# Mutations in an antibody Fv directed at a Pseudonocardia ANTAR domain-containing protein

The target is an ANTAR domain-containing protein from Pseudonocardia. The site is mostly helical and includes a short loop between two helices.

Target sequence: MAGTLVDLGPARENGAATDEDLRARVEQLESALRSRPVIEQAKGMLMQSQRCTEDAAFRLLIGISQAVNRKLRDIAAEIVDSLSAGQPIPEDAARALAAERAQAARRDGDGAPRR

Starting Fv: VH: DVQLQESGPSLVKPSQTLSLTCSVTGDTSSADLVSWIRKFPGNRLEYMGFVEDDSIGFYNPSLKSRISITRDTSKNQYYLDLNSVTTEDTATYYCANQAREYWGQGTLVTVSA VL: DIVLTQSPATLSVTPGNSVSLSCRASQSIFDFLHWYQQKSHESPRLLIKYASTRFSGIPSRFSGSGSGTDFTLSINSVETEDFGMYFCQQARGAYITFGGGTKLEIK

In silico complex, binder last:
């Protein structure tokens, strides 16, 4: 089964949380909230360009991240910026995306037509 | 050069929560995202998941209801919680960067009464 | 899910000889296959990315080949430090899986 978005985990520290600890956790939450719009935009653009589901688009972003060791939000931002400007997406993302498109084409042509 | 190191208890009782920490030092830009992988007795490796931000990541579906991964960016630390463990969760737990180029040394966690 | 089957489970070799290790995928993974080495009491070490690309610092005696479902890791002139476990790992999409491993041991 495909992966899902991950909810916040339980607090790690049971002892006295310091002001630094609390600020770090607030910063993480705020960063996550700012990251979601660009990731959702990239998913939407991938859903349109690849004719795929939201889950498949998300898995594509994860796969790129796992291949090139970069955050989803950075990959998503580059995809959105490139496509909005009519420019090619970054090479590492394009390679991963092309491989997924090649699989989809082979799956469609391997047997009886789908639907 | 980036170094990852797992830490936490080596013995956990069944039904408890297994909690581990991955500490990243050196060139932390090479491990801005950290994944957890475990190796069972018998040499079977299992990818567990990663978290980018508190709400964004991926968990192995087989662990989804029990796993929680969090991070503290100010400390360059990443945390794994695995709830309701059984003896089948006995394994060596590794953290690695997102592309699995650099791995920690691993920590053996035994789940036993 | 994609199952990776490695064979043989154990391979005995005299240092200086060459070996080939097999990894077979249950469905096509194109070239999205990586190879790792794990020596006793060490963590896994990435050797080969995308079936055939050596990772930085990996000796040239290691090479990989294959695509689709059949993949091979070759070690020319095995050295004593090469003994240990070898794992393949598929990276097609988000759900990563590993093969069961091949143990390379001294004959």
């Amino acid at each position: 089964m495909a992966g899902t978005l991950v909810d916040l985990g339980p607090a790690r520290e049971n002892g006295a949380a310091t002001d630094e600890d609390l600020r770090a956790r607030v910063e993480q939450l705020e960063s996550a909230l700012r990251s979601r719009p660009v990731i959702e935009q990239a998913k939407g653009m991938l859903m349109q360009s690849q004719r795929c589901t939201e889950d498949a688009a998300f898995r594509l972003l994860i796969g790129i991240s796992q291949a090139v060791n970069r955050k989803l939000r950075d990959i998503a931002a580059e995809i959105v910026d490139s496509l909005s400007a009519g420019q090619p997406i970054p090479e590492d993302a394009a390679r991963a995306l092309a491989a997924e498109r090649a699989q989809a084409a082979r799956r469609d042509g391997d047997g009886a037509p789908r639907r | 050069d980036v170094q990852l190191q797992e830490s936490g208890p080596s013995l956990v009782k069944p039904s408890q929560t297994l909690s581990l920490t991955c500490s990243v030092t050196g060139d932390t830009s090479s491990a801005d995202l950290v994944s957890w992988i475990r190796k069972f007795p018998g040499n079977r490796l299992e990818y567990m998941g990663f978290v980018e931000d508190d709400s964004i990541g991926f968990y192995n579906p087989s662990l989804k209801s029990r796993i929680s991964i969090t991070r503290d960016t100010s400390k360059n630390q990443y945390y794994l919680d695995l709830n309701s463990v059984t003896t089948e969760d006995t394994a060596t737990y590794y953290c690695a960067n997102q592309a699995r180029e650099y791995w920690g040394q691993g920590t053996l966690v035994t789940v036993s009464a | 899910d994609i199952v990776l089957t490695q064979s043989p489970a154990t391979l005995s070799v005299t240092p200086g000889n060459s070996v080939s290790l097999s990894c077979r995928a249950s469905q096509s993974i194109f070239d999205f296959l990586h190879w790792y080495q794990q020596k006793s009491h060490e963590s896994p070490r990435l050797l080969i990315k995308y079936a055939s690309t050596r990772f930085s610092g990996i000796p040239s005696r290691f090479s990989g080949s294959g695509s689709g479902t059949d993949f091979t890791l070759s070690i020319n002139s095995v050295e004593t430090e090469d003994f240990g476990m070898y794992f393949c790992q598929q990276a097609r999409g988000a759900y990563i899986t590993f093969g069961g491993g091949t143990k390379l041991e001294i004959k």

Binder residues are marked HC (heavy chain) or LC (light chain), and unmarked residues belong to the target. Numbering is sequential along each chain and follows no antibody scheme. All structures and effects on binding are computed, not measured.

In the starting design, the first baseline, HC F50 and HC F58 lie against target I62, acidic HC residues meet K71 and R73, and the LC reaches R95, A99 and Q103.

1. In the HC L33Y + HC V51T + HC F58W variant, predicted recognition of the target is far poorer. In the baseline, HC L33 rests against K71 and HC F58 against I62, while HC V51 has no lasting contact. The larger rings may crowd the interface, but the variant cannot be placed reliably, so the cause is uncertain.

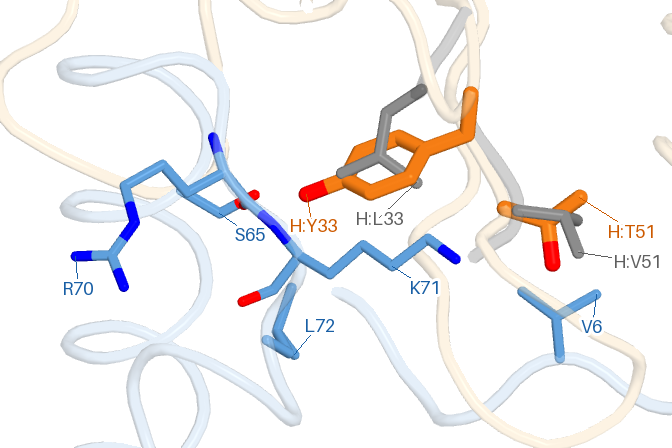
HC L33Y and HC V51T near target V6, K71 and L72, with old side chains gray, new ones orange and target residues blue. Dashes in these pictures mark polar contacts in a single prediction; some don't hold up in repeat predictions, and the text doesn't count them.

2. With HC Q98R + LC R92L + LC Y95L, the modelled complex seems more tightly bound. HC R98 keeps the glutamine's hydrogen bonds to S65 and N69. LC L92 trades a hydrogen bond to Q103 for packing along A99, E100 and Q103, whose aliphatic portions may suit leucine. LC position 95 has no stable contact before or after. The credit cannot be divided, and all three mutations enter the baseline.

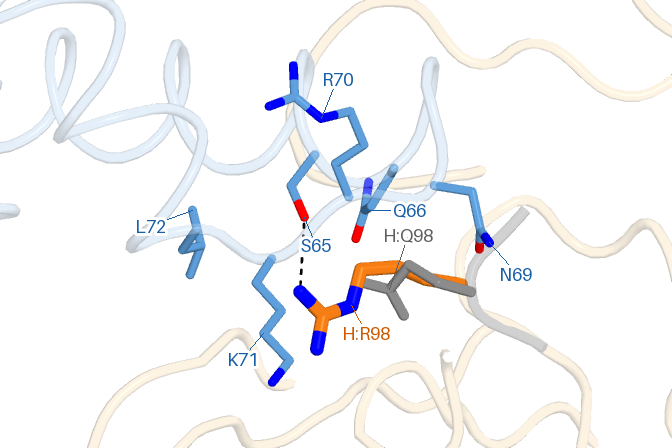
HC Q98R with target S65, Q66 and N69.

3. The HC E52K + HC R100K + LC D31S variant is expected to bind far more weakly than the baseline. HC E52 normally hydrogen-bonds to the backbone of L72 and R73, HC R100 bonds to that of Q66, and LC D31 pairs with R95. No dependable structure emerges, although a lysine beside K71 and R73 would plausibly be repelled.

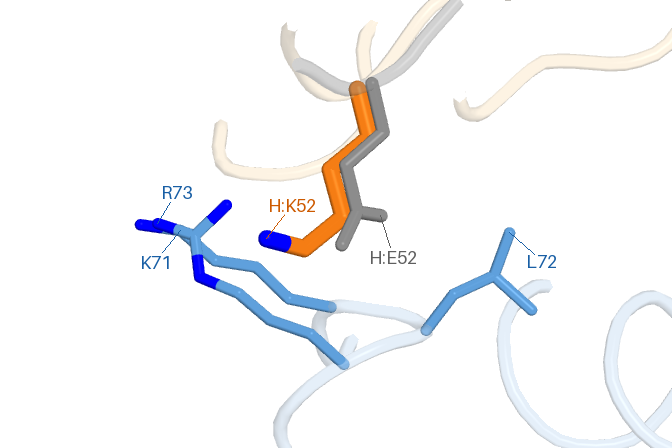
HC E52K with target K71, L72 and R73.

4. The model suggests that HC R100Y + LC D31E + LC Y50N leaves affinity lower than before. LC E31 preserves the salt bridge to R95, and HC Y100 still hydrogen-bonds to Q66 as the Fv shifts. The clearest local loss is at LC N50, which seems too short to reproduce the tyrosine's bond to the A67 backbone or its packing against R95.

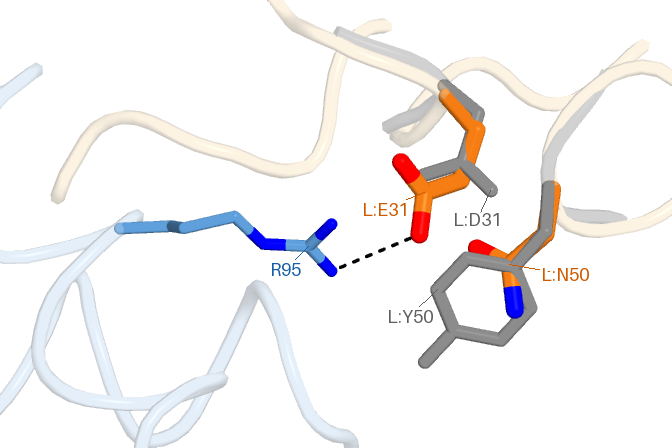
LC D31E and LC Y50N with target R95.

5. HC F50L + HC F58Q + LC Y50D is predicted to destabilize the complex greatly. HC F50 spans I62, Q66 and L72, whereas leucine here only grazes Q66. HC Q58 still meets I62 but offers it a polar partner, and LC D50 loses both A67 and R95. Removing three aromatic rings probably costs too much packing.

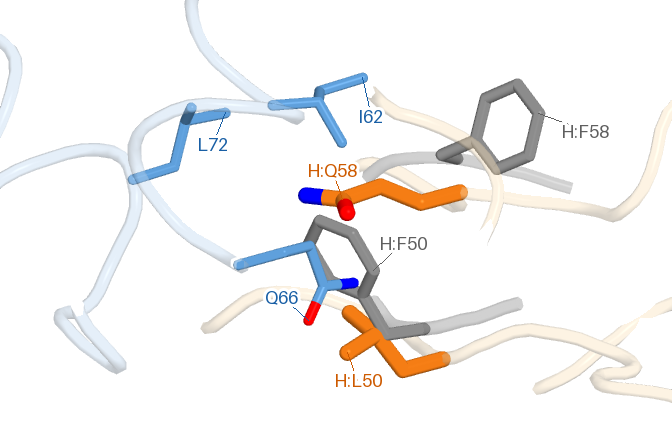
HC F58Q and HC F50L with target I62, Q66 and L72.

6. In the HC A99L + LC F30M + LC Y50K variant, computed recognition is poorer. HC L99 stays against N69 but loses its backbone hydrogen bond, and LC M30 contacts R95 and A99 instead of A99 and A102. LC K50 finds no stable partner, perhaps because a positive charge substitutes poorly for a ring lying against R95.

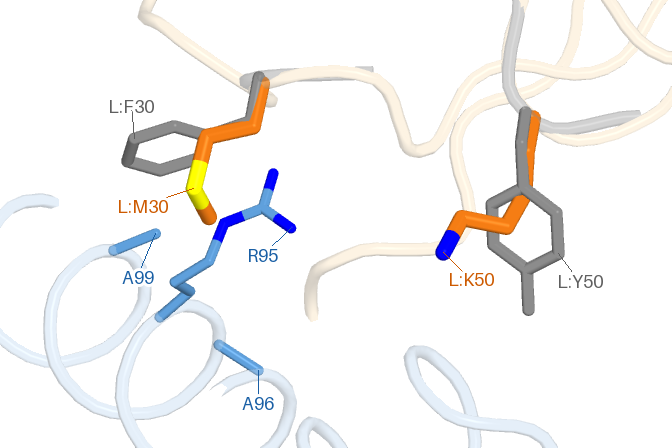
LC F30M and LC Y50K with target R95, A96 and A99.

7. With HC F50V + HC E52L + HC E101K, the modelled complex seems much more loosely bound. HC V50 only brushes Q66. HC L52 moves onto I62 and Q66 and makes a main-chain bond with L72, but has no carboxylate to offer the L72 and R73 backbone. HC K101 loses a marginal contact with N69. The missing ring and acid are the likelier causes.

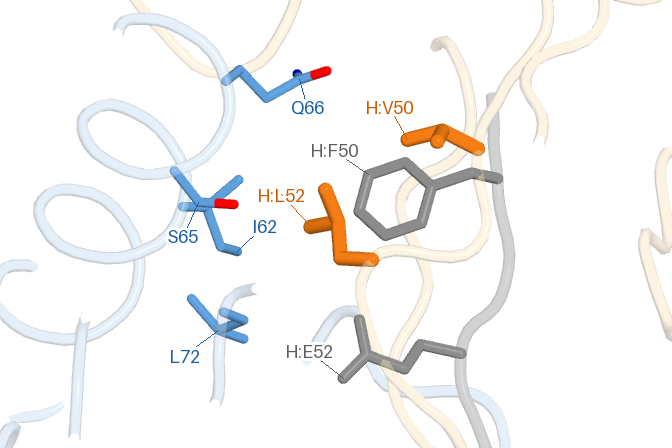
HC E52L and HC F50V with target I62, Q66 and L72.

8. The HC R100Y + LC Q27L + LC A94L variant is expected to bind more weakly than the baseline. LC L27 gains packing against Q103 and R106, and LC L94 stays on R59 and I62. However, the hydrogen bonds that HC R100 and the LC A94 backbone make with Q66 disappear as the Fv shifts, which may outweigh the added nonpolar contact.

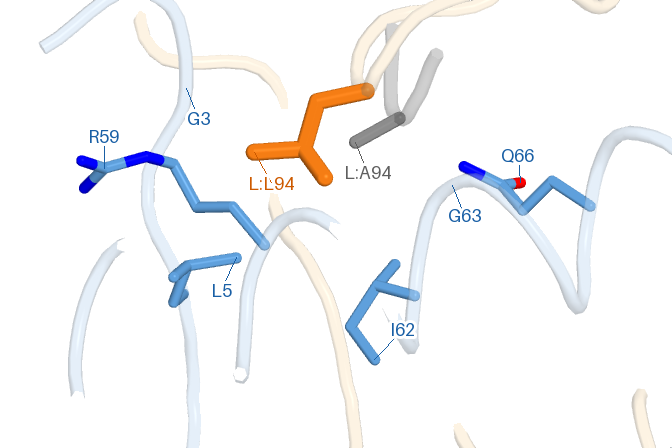
LC A94L with target R59, I62 and Q66.

9. The model suggests that HC F50Y + LC G93R leaves affinity far lower than before. HC Y50 only skims I62, S65 and Q66, so the added hydroxyl may fit badly where phenylalanine packs closely. LC R93 replaces the glycine's backbone bond to E100 with a salt bridge, but also brings positive charge near R107. Either mutation could be responsible.

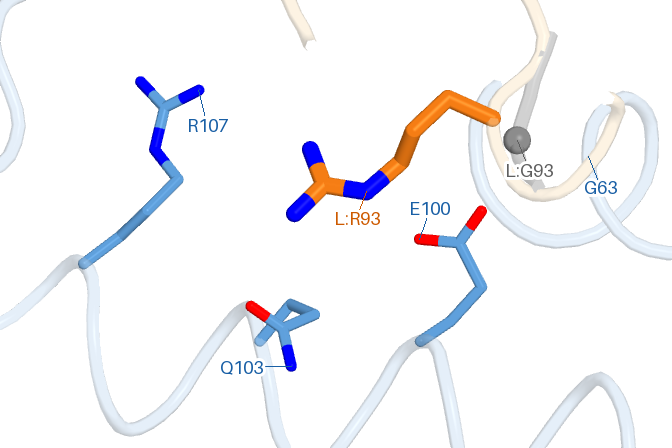
LC G93R with target E100, Q103 and R107.

10. The predicted outcome of HC F50L + LC G93E is a less stable complex. HC L50 retains I62 and Q66 here but loses L72. LC E93 gives up the backbone bond to E100 and sets its own negative charge beside that residue. With E100 and R107 both nearby, this position may be awkward for either charge.

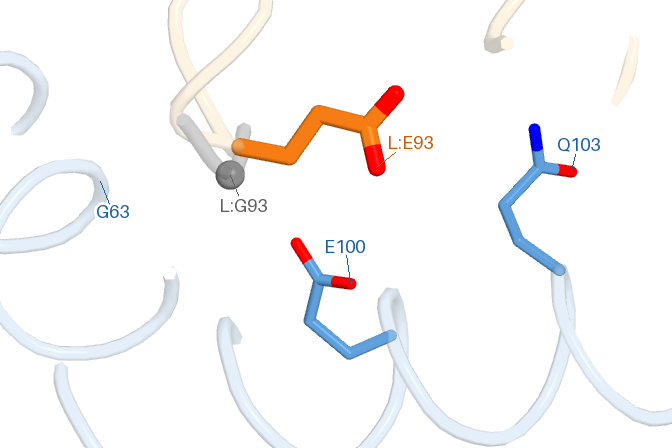
LC G93E with target G63, E100 and Q103.

11. In the LC Q27K + LC Y50H variant, predicted recognition is poorer. LC K27 makes fuller contact with Q103 but approaches the like charge of R107. LC H50 keeps the bond to the A67 backbone and loses the packing against R95, which suggests that the tyrosine may supply more than a hydrogen bond.

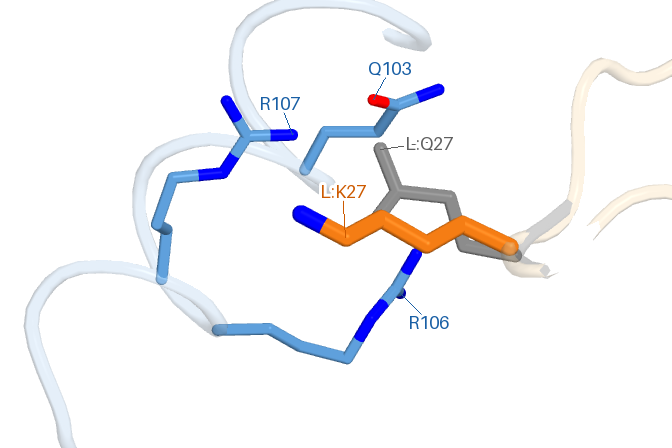
LC Q27K with target Q103, R106 and R107.

12. With HC D53L + LC Y50K + LC L92R, the modelled complex seems more loosely bound. HC L53 forfeits the salt bridge to R73. LC K50 pairs with D92, but loses the tyrosine's contacts and sits near the positive R95. The restored LC R92 hydrogen-bonds to Q103 again and packs along less of that helix. The new polar contacts apparently fail to cover the losses.

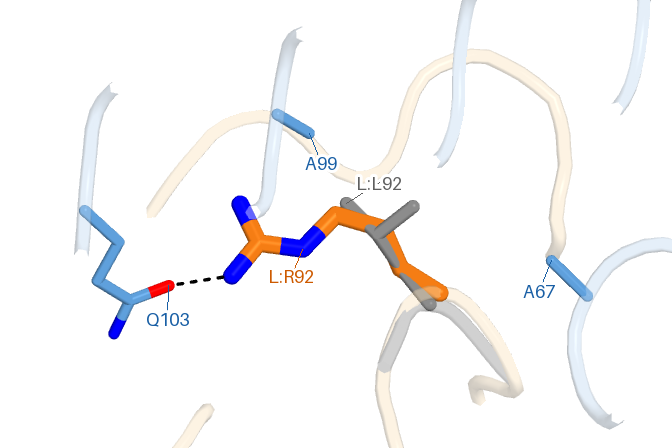
LC L92R with target A67, A99 and Q103.

13. The HC S30K + HC A99G variant is expected to bind about as well as the baseline, which is retained. HC K30 loses only a glancing contact with N69. HC G99 no longer packs against N69 but keeps the backbone hydrogen bond, so the alanine methyl group appears dispensable in this setting.

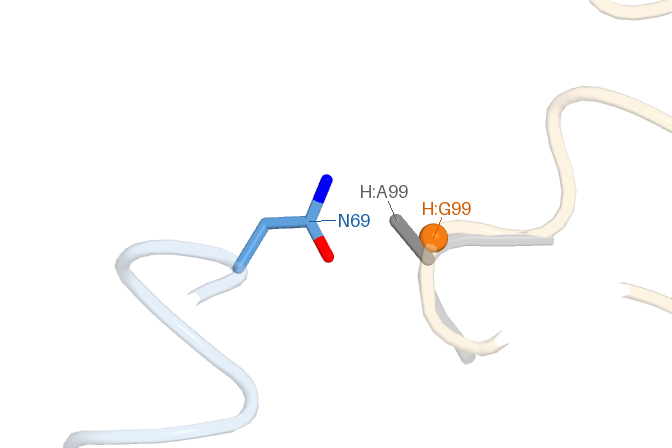
HC A99G with target N69.

14. The model suggests that HC R98N + LC L92A leaves affinity roughly where it was, and the baseline stands. HC N98 loses the hydrogen bonds to S65 and N69, and LC A92 only skims the surface around A99. As the Fv shifts, LC I2, LC F30 and LC F32 gain packing against Q103, A98 and A67, respectively, which may compensate.

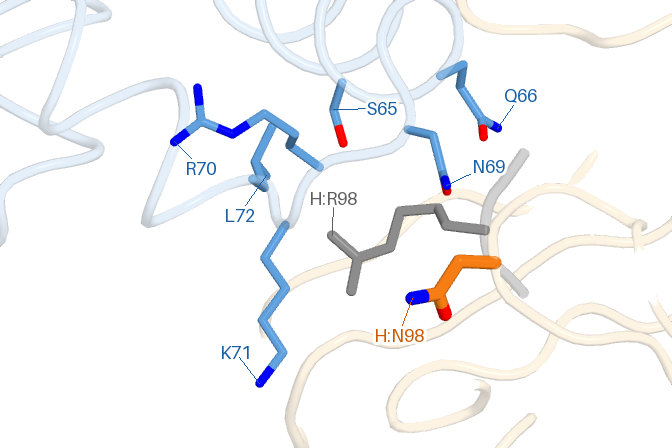
HC R98N with target S65, Q66 and N69.

15. HC N97D + LC A94R is predicted to destabilize the complex. HC D97 loses just a faint contact with N69. LC A94 fits against R59 and I62 and bonds to Q66 through its backbone, whereas arginine keeps only the R59 packing. Its charge lies close to both R59 and R107, making repulsion a reasonable explanation.

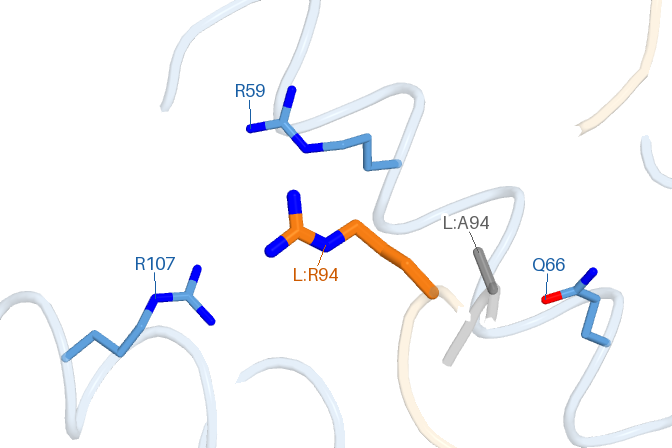
LC A94R with target R59, Q66 and R107.

16. In the HC A99G + HC R100Y + LC D31S variant, computed recognition is poorer. The HC loop loses hydrogen bonds to N69 and the Q66 backbone, and LC S31 cannot form the salt bridge to R95. Because HC A99G is tolerated in variant 13, the other two mutations are the more probable causes.

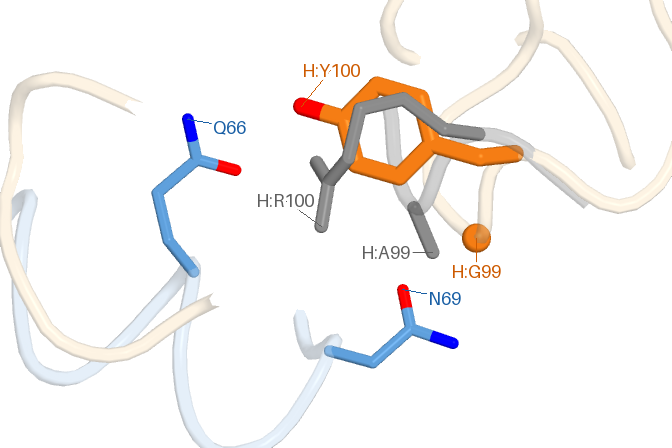
HC A99G and HC R100Y with target Q66 and N69.

17. With HC I56E + HC N97R, the modelled complex seems more loosely bound. HC I56 lies on a hydrophobic patch formed by target I39 and F58. Glutamate, presumably ill suited to that patch, contacts T4 and L72 instead. HC R97 finds no lasting partner, and the salt bridge between HC D32 and K71 is lost.

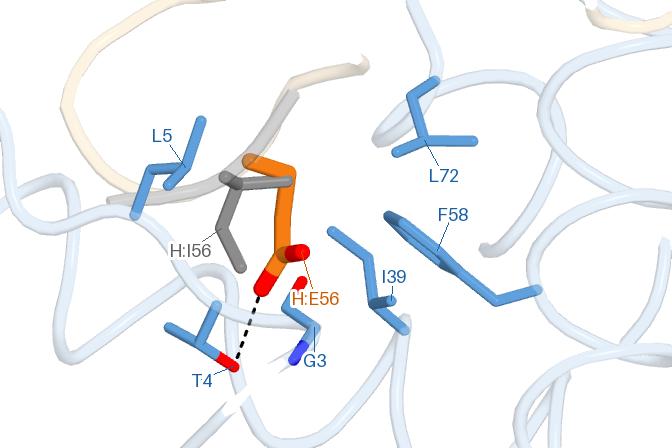
HC I56E with target T4, I39, F58 and L72.

18. The HC D53Q + LC F32Y variant is expected to bind more strongly than the baseline, and replaces it. LC Y32 stays against R95, exchanges A96 and A99 for A67, and adds a hydrogen bond to D92 that a phenylalanine side chain cannot make. HC Q53 surrenders the salt bridge to R73, but in the shifted complex HC D54 hydrogen-bonds to S31 and S35. The gain may come from either mutation or both.

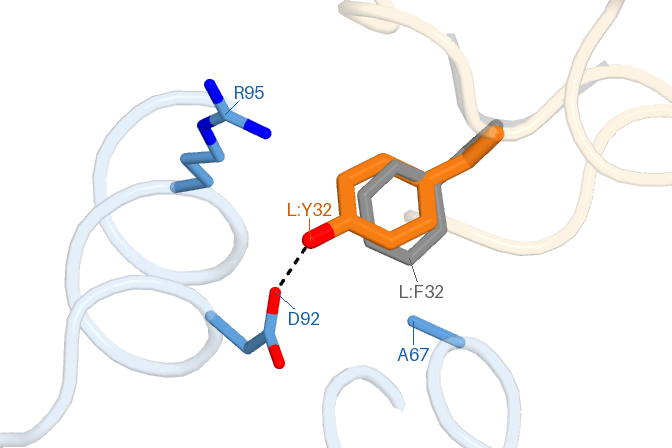
LC F32Y with target A67, D92 and R95.

Variant 18 is the best design overall. It carries HC D53Q + HC Q98R + LC F32Y + LC R92L + LC Y95L and is predicted to bind far better than the starting Fv, with a confidently modelled interface.

Final Fv: VH: DVQLQESGPSLVKPSQTLSLTCSVTGDTSSADLVSWIRKFPGNRLEYMGFVEQDSIGFYNPSLKSRISITRDTSKNQYYLDLNSVTTEDTATYYCANRAREYWGQGTLVTVSA VL: DIVLTQSPATLSVTPGNSVSLSCRASQSIFDYLHWYQQKSHESPRLLIKYASTRFSGIPSRFSGSGSGTDFTLSINSVETEDFGMYFCQQALGALITFGGGTKLEIK

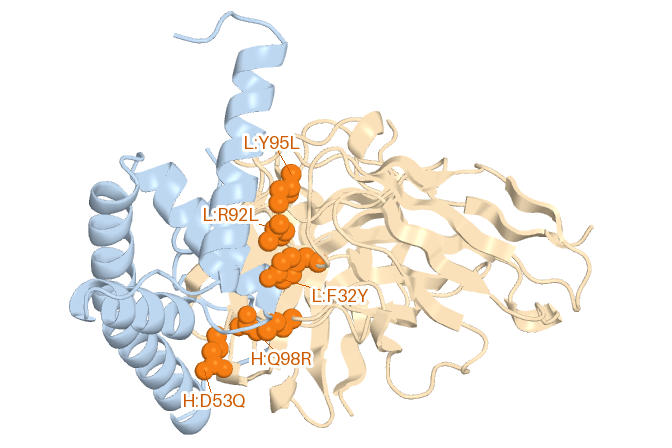
The final complex, with the target pale blue, the binder pale orange and side chains that differ from the start shown as orange spheres.

Since every variant combines mutations, preferences at single positions are inferences. At the center of the site, the predictions favor nonpolar packing: HC F50, HC F58 and a small LC A94 around I62, with HC I56 against I39 and L72. Beside this patch they favor acids, with HC E52 bonding to the L72 backbone and HC D54 pairing with R73. Tyrosine appears to suit LC positions 32 and 50, supplying packing and hydrogen bonds around A67, N69, D92 and R95. HC R98 covers the loop from N69 to K71 and LC L92 lies along R95, A96 and A99, although smaller residues are tolerated at these two positions together.

The predictions disfavor every variant that replaces HC F50, HC E52, HC F58, HC R100, LC D31 or LC Y50. They also argue against charge at HC position 56 or LC position 93, bulk at LC position 94, and new positive side chains close to target R59, R95 or R107.